Q: The target is a DUF3231 family protein from Bacillales: MTKGIEALASLLKNFIDEEPKPPLHVGEVMDLWTSYTAFHEAHSLYQVGINCTTDQDLIHVLEQALETSRKDTKMIEEFLLHEGVPLPLVNANKPVSRANSIPEGAKLTDDELANLISVKVAASIIYCAQAMSKTVRSDVGIMFFDIQVHLMKFAAPLKNLMKKRGWLRIPPPYLPPGSPN

The starting design is a 68-residue minibinder: MEVILEIYEEVSKKDKEMAKEFQSKIQRLVEVFRKLKKNPGNPEYAREVAEAYASLSALAFEILEKLS

Structure prediction before any mutation:
Amino acid sequence: MTKGIEALASLLKNFIDEEPKPPLHVGEVMDLWTSYTAFHEAHSLYQVGINCTTDQDLIHVLEQALETSRKDTKMIEEFLLHEGVPLPLVNANKPVSRANSIPEGAKLTDDELANLISVKVAASIIYCAQAMSKTVRSDVGIMFFDIQVHLMKFAAPLKNLMKKRGWLRIPPPYLPPGSPN
Amino acid sequence: MEVILEIYEEVSKKDKEMAKEFQSKIQRLVEVFRKLKKNPGNPEYAREVAEAYASLSALAFEILEKLS
């Protein structure tokens, strides 16, 4: 057990750190640069959700998502700076607001918020798959894999909460023509 | 990297067969990636790398569901 994990850790370190590294290609740079921008945009949505909802379970899920995403974007930021890639301009952090101070017409309902975030998370998981599949740099490929796993870890508790609250849209079963009465 | 080690450690406690499979997929990824690194323009090696990542991701997702 301990011997197995040490062997795997050594293998991965060698895989990621092996020199000489090929130059980043334009696709890898673009994927990292675009992901950094998009994930910062998601921070605004998570904070809007935290501001609008009074559901403590939803707040907890969103706070965990925000914390994880900030760590992931910091990792991308440090990588881009180390490689000499200029950072994109990103939105300022969304300020904290109390739910009872927000006009009702400006709020998203919990149902609307959970569904918007669920779609964005699913799209981000797909984007990570596309990004890692294009890599020639193992360090970039593993970075997108790590981010994808973080998104998967967030997606599961969000989906479970959506089921519990009735926010999940389940398509009806297909009924072929001529179904019996 | 740390995510991969976390997954391996946690699944090793609950299902040694899945842990072995997970390790095998990592080893496959490393193997095909080294072929691509030596011949970066080779479309067959690029396809093998993409398949190795997809296979690893699918198993990681399955493991995460089992652990949850």

Where do they meet?

A: The binder's three helices cover two largely helical stretches of the target, Gly4 to Ile16 and Met132 to Lys153. The surface is mostly hydrophobic, with Glu18, Asp146 and Lys153 contributing charges. Nothing here is measured in a lab: both the structures and the effects judged from them are computed.

Q: How does the binder mutant p.Ser12Val, p.Lys37Thr, p.Ser57Phe compare with the start?

A: It is predicted to be damaging. Val12 reaches target Met1, but Thr37 gives up a hydrogen bond to the backbone of target Pro20. Phe57 trades its hydrogen bond to target Gln148 for packing around Phe145 and Val149. Its bulk may displace helix 1, which loses several contacts.

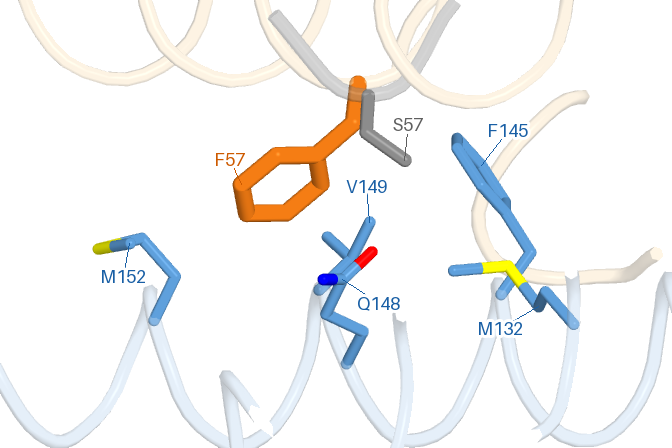
Replacement p.Ser57Phe near target Phe145, Gln148 and Val149, with the old side chain gray, the new one orange and target residues blue. In every panel, a dashed line is a polar contact in that particular model; a bond that most other predictions lack is treated as absent in the text.

Q: What about p.Tyr8Asn with p.Ser57Asp?

A: The prediction is severely damaging, with no reliable binding pose. Tyr8 originally covers target Gly4, Ile5 and Leu8, a patch that small, polar asparagine probably fills poorly. The aspartate in helix 3 could also contribute.

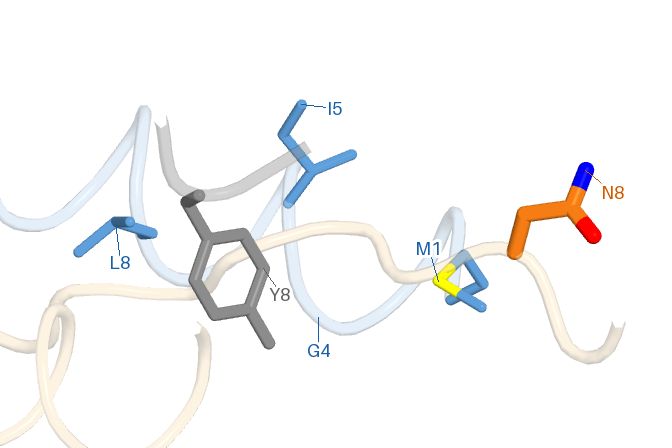
Replacement p.Tyr8Asn, overlaid on the earlier pose, near target Gly4, Ile5 and Leu8.

Q: And p.Val30Lys with p.Leu64Asp?

A: This mutant is also predicted to be severely damaging, and its placement is uncertain. Val30 normally rests on target Leu11 and Phe15, and Leu64 on target Met152 and Lys153. Burying a charge at either spot is probably costly.

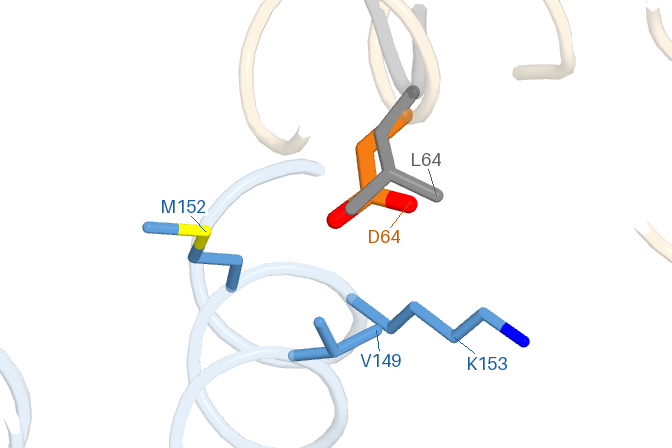
Replacement p.Leu64Asp, overlaid on the earlier pose, near target Met152 and Lys153.

Q: What do p.Lys37Arg and p.Leu56Ile do?

A: They are predicted to be tolerated, with no clear change. Arg37 keeps the hydrogen bond to target Pro20 and adds a salt bridge to Glu18, while Ile56 still meets target Phe145. The start remains the best design so far.

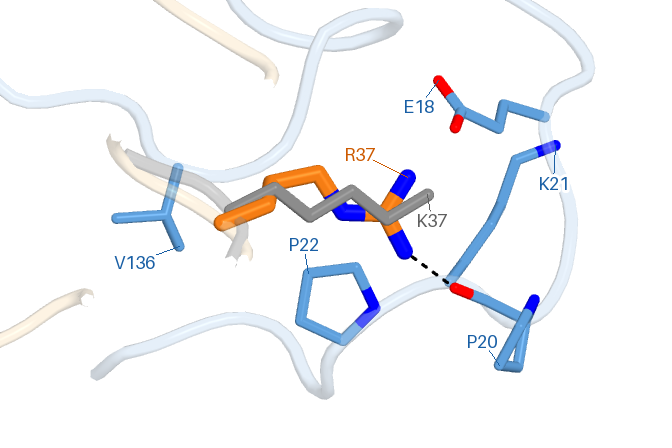
Replacement p.Lys37Arg near target Glu18 and Pro20.

Q: How does p.Ile26Val with p.Tyr53Lys fare?

A: A strongly damaging effect is predicted. Val26 keeps target Leu8 and adds Leu12. Lys53 hydrogen-bonds to the backbone of target Met132 but leaves Gly141, which the tyrosine covers. A flat ring may suit the space over glycine better than a flexible, charged chain.

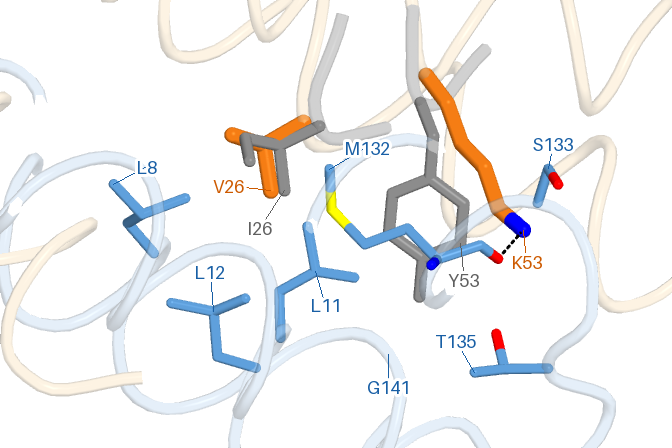
Replacements p.Tyr53Lys and p.Ile26Val near target Leu8, Leu12, Met132 and Gly141.

Q: What if p.Leu29Arg accompanies p.Lys37Arg?

A: That pair is predicted to be damaging. Arg29 leaves target Phe15 for Phe145 and the backbone of Gly141, while Arg37 bonds with target Glu18 and Ser138. Since Arg37 is tolerated in another mutant, the charge at 29, among hydrophobic residues, is the likelier cause.

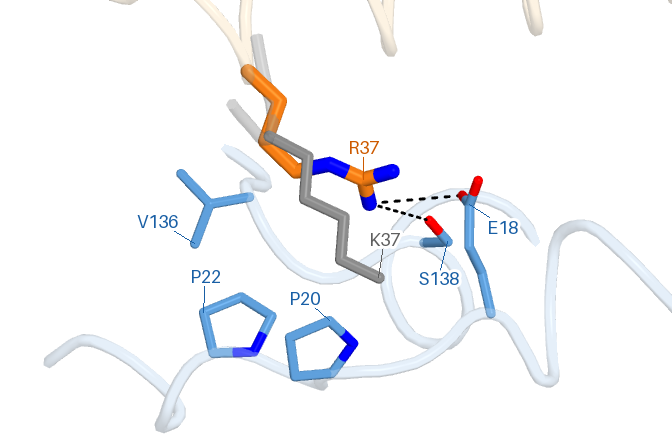
Replacement p.Lys37Arg near target Glu18 and Ser138.

Q: And p.Val3Leu with p.Leu64Phe?

A: These are predicted to be highly damaging. Leu3 retains target Asp146, Val149 and His150, while Phe64 shifts from target Met152 to Val149. The larger side chains may crowd this helix, though the contacts hardly explain so large a drop.

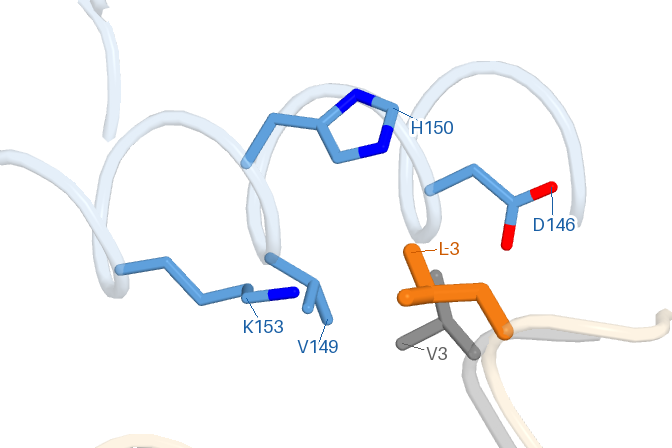
Replacement p.Val3Leu near target Asp146, Val149 and His150.

Q: What about p.Leu36Tyr with p.Ser57Asp?

A: The mutant is predicted to be damaging. Tyr36 makes fuller contact with target Val136, and Asp57 preserves the hydrogen bond to target Gln148, but binder Lys37 and Ala50 lose their partners. Asp57 evidently permits a pose, suggesting that losing Tyr8 matters in the earlier pairing.

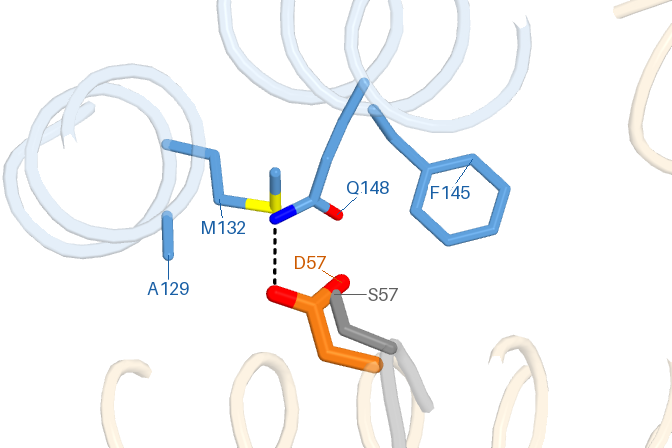
Replacement p.Ser57Asp near target Phe145 and Gln148.

Q: How about p.Met1Asp with p.Lys37Glu?

A: Together they are predicted to be advantageous, making this the best design so far. Asp1 touches target Ile16 and Ile142, but gives up methionine's contacts with Leu12 and Lys13 and sits near the like-charged Asp146. Glu37 has no stable partner. Binder Phe61 gains target Gln148, but the contacts do not account for the improvement.

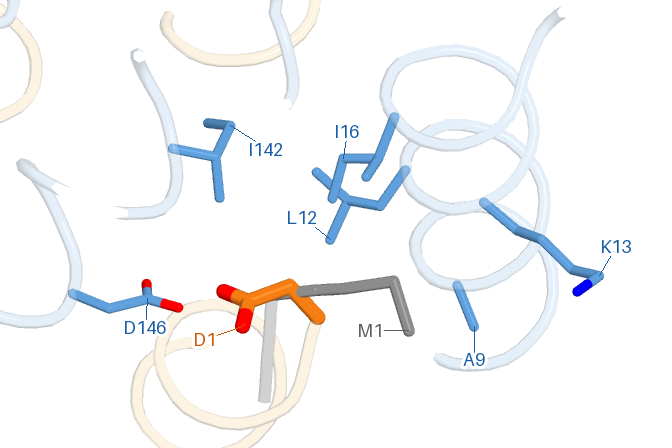
Replacement p.Met1Asp near target Ile16, Ile142 and Asp146.

Q: On that background, what do p.Val30Gly and p.Ala60Ser do?

A: The predicted effect is damaging. Gly30 loses target Leu11 and only grazes Phe15, which binder Leu29 and Phe33 also release. Ser60 stays against target Phe145. Glycine may both leave a gap and loosen helix 2.

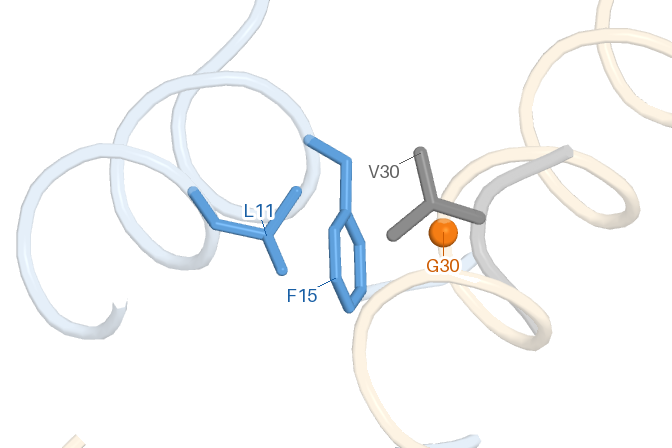
Replacement p.Val30Gly near target Leu11 and Phe15.

Q: And p.Ile4Leu with p.Val30Ala?

A: They are predicted to be severely damaging. Leu4 still contacts target Leu12 and Phe145, while Ala30 keeps target Phe15 but loses Leu11. Such modest changes leave the size of the effect unexplained.

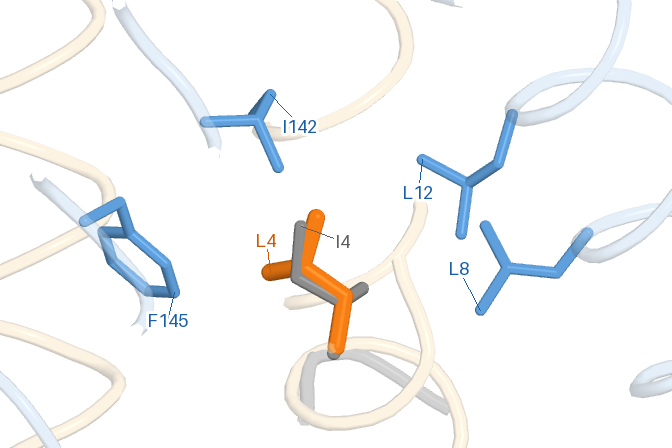
Replacement p.Ile4Leu near target Leu12 and Phe145.

Q: What happens with p.Val3Thr, p.Leu5Ile and p.Ile7Leu?

A: This mutant is predicted to be advantageous and becomes the best design so far. Thr3, similar in shape to valine, keeps target Asp146 and Val149 and adds a hydrogen bond to His150. Binder Ile5 retains target Leu8, Ala9 and Leu12, and Leu7 retains target Val149. The new bond plausibly helps, although no replacement is tested alone.

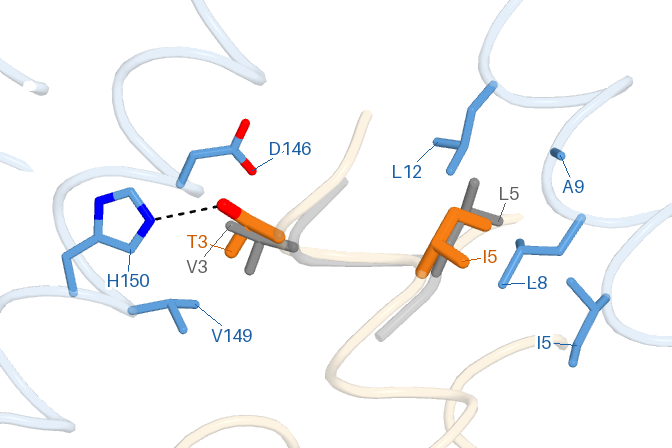
Replacements p.Leu5Ile and p.Val3Thr near target Leu8, Leu12, Val149 and His150.

Q: How does p.Ile26Glu with p.Phe33Ile compare?

A: It is predicted to be severely damaging, leaving no dependable pose. Glutamate puts a charge where Ile26 meets target Leu8, a likely mismatch. Isoleucine also replaces the ring lying against target Phe15 and Val136 to Ser138, so the cause is uncertain.

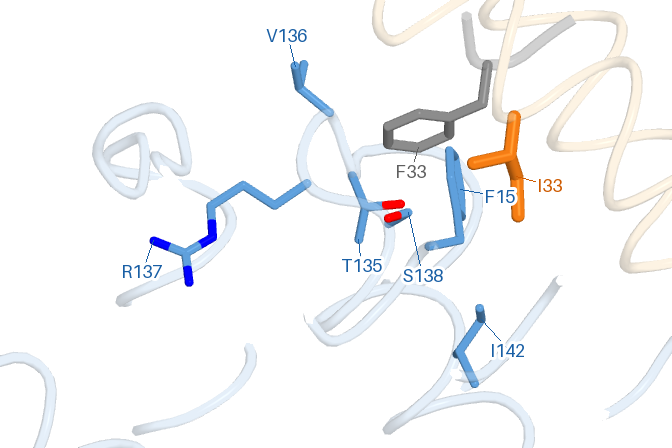
Replacement p.Phe33Ile near target Phe15, Val136 and Ser138.

Q: And p.Leu29Asn, p.Ala50His and p.Ala60Pro?

A: Again the prediction is severely damaging, without a trustworthy pose. The original residues touch target Phe15, Ser133 and Phe145, respectively. Asparagine removes hydrophobic surface, histidine adds bulk and proline tends to break helices, so any could be responsible.

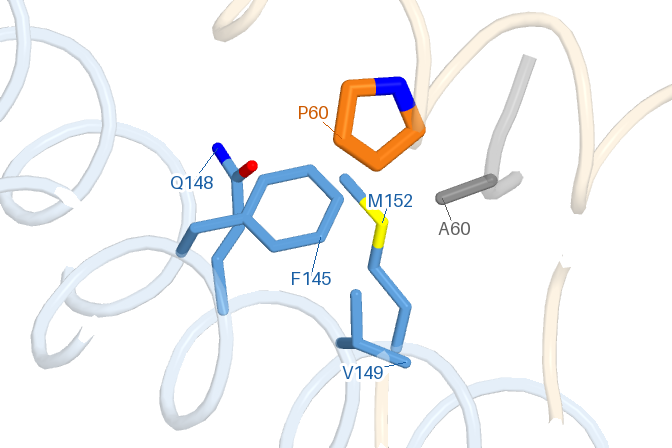
Replacement p.Ala60Pro near target Phe145 and Val149.

Q: What about p.Phe33Asn with p.Phe61Ala?

A: The pair is predicted to be advantageous and is carried forward. Asn33 still touches target Phe15 and hydrogen-bonds to the backbone of Val136, while Ala61 keeps target Met152. Binder Glu6 forms a salt bridge with target Lys153, and Glu37 reaches target Pro22 and Val136. Removing two rings may let the helices settle closer.

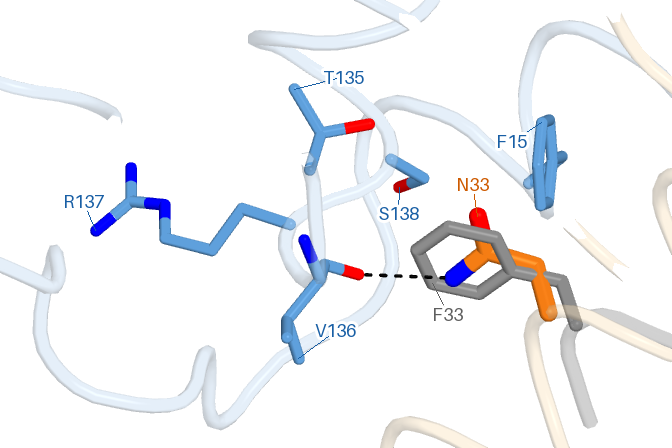
Replacement p.Phe33Asn near target Phe15 and Val136.

Q: What do p.Thr3His and p.Leu29Trp do?

A: They are predicted to be strongly damaging. His3 loses the hydrogen bond to target His150, though its backbone bonds to Asp146. Trp29 extends beyond target Phe15 to Met132, Gly141 and Ile142, while binder Ile5 and Ala50 lose contacts. The large ring may wedge the surfaces apart.

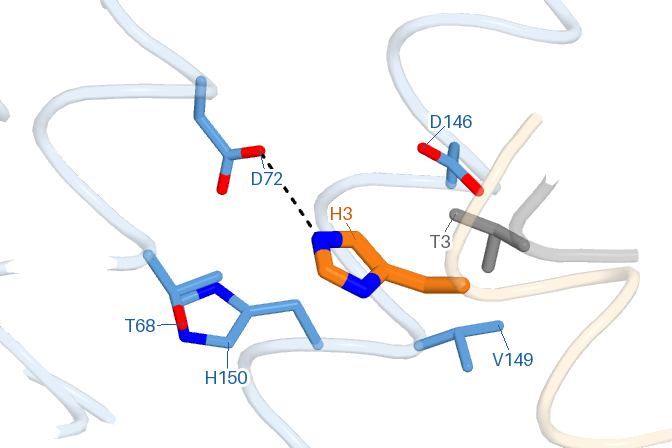
Replacement p.Thr3His near target Asp146 and His150.

Q: And p.Glu6Gln with p.Val30Ala?

A: This mutant is predicted to be tolerated, bringing no clear gain, so it is not kept. Gln6 loses the salt bridge to target Lys153. Ala30 loses target Leu11, which binder Ile26 picks up. That casts suspicion on p.Ile4Leu in the earlier Ala30 mutant, although the backgrounds differ.

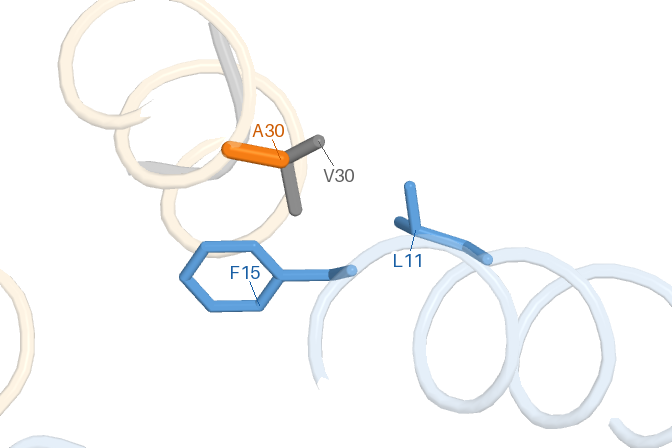
Replacement p.Val30Ala near target Leu11 and Phe15.

Q: How about p.Gln23Met with p.Leu36Met?

A: Both together are predicted to be tolerated, leaving the best design so far unchanged. Met23 turns a glancing contact with target Leu8 into packing, and Met36 keeps target Val136. Binder Glu37 and Pro40 lose contacts around Val136, perhaps offsetting the gain.

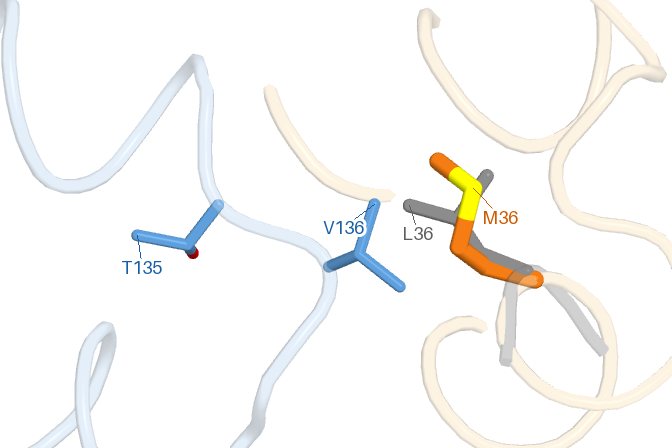
Replacement p.Leu36Met near target Thr135 and Val136.

Q: Which design is best overall?

A: The one carrying p.Met1Asp, p.Val3Thr, p.Leu5Ile, p.Ile7Leu, p.Phe33Asn, p.Lys37Glu and p.Phe61Ala. It is predicted to be far better than the start, with a confidently modelled interface.

Its sequence is: DETIIELYEEVSKKDKEMAKEFQSKIQRLVEVNRKLEKNPGNPEYAREVAEAYASLSALAAEILEKLS

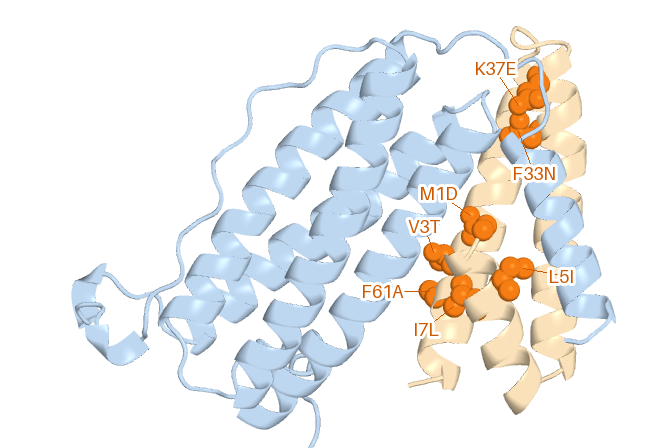
The final complex, with the target pale blue, the binder pale orange and side chains that differ from the start as orange spheres.

Q: What does this target want from a binder?

A: The predictions favor closely fitted hydrophobic side chains, though every lesson is inferred from combined replacements. Binder Ile4, Ile5, Tyr8, Ile26, Leu29 and a valine or alanine at 30 cover the target's Ile5 to Phe15 stretch. Binder Tyr53 lies over target Met132 and Gly141, while Leu7, Leu56, Ala60, Ala61 and Leu64 cover target Phe145, Val149 and Met152.

Small polar residues are favored where they find partners: binder Thr3 with target His150, Asn33 with the backbone of target Val136, and Ser57 with target Gln148. The best design also has acidic residues at 1 and 37, for unclear reasons, while gaining or losing a peripheral salt bridge appears to matter little.

The predictions argue against charges at binder positions 26, 29, 30, 53 and 64, large rings at 29, 57 and 64, and glycine or proline within the contacting helices. Even swapping Ile4 for leucine warrants caution.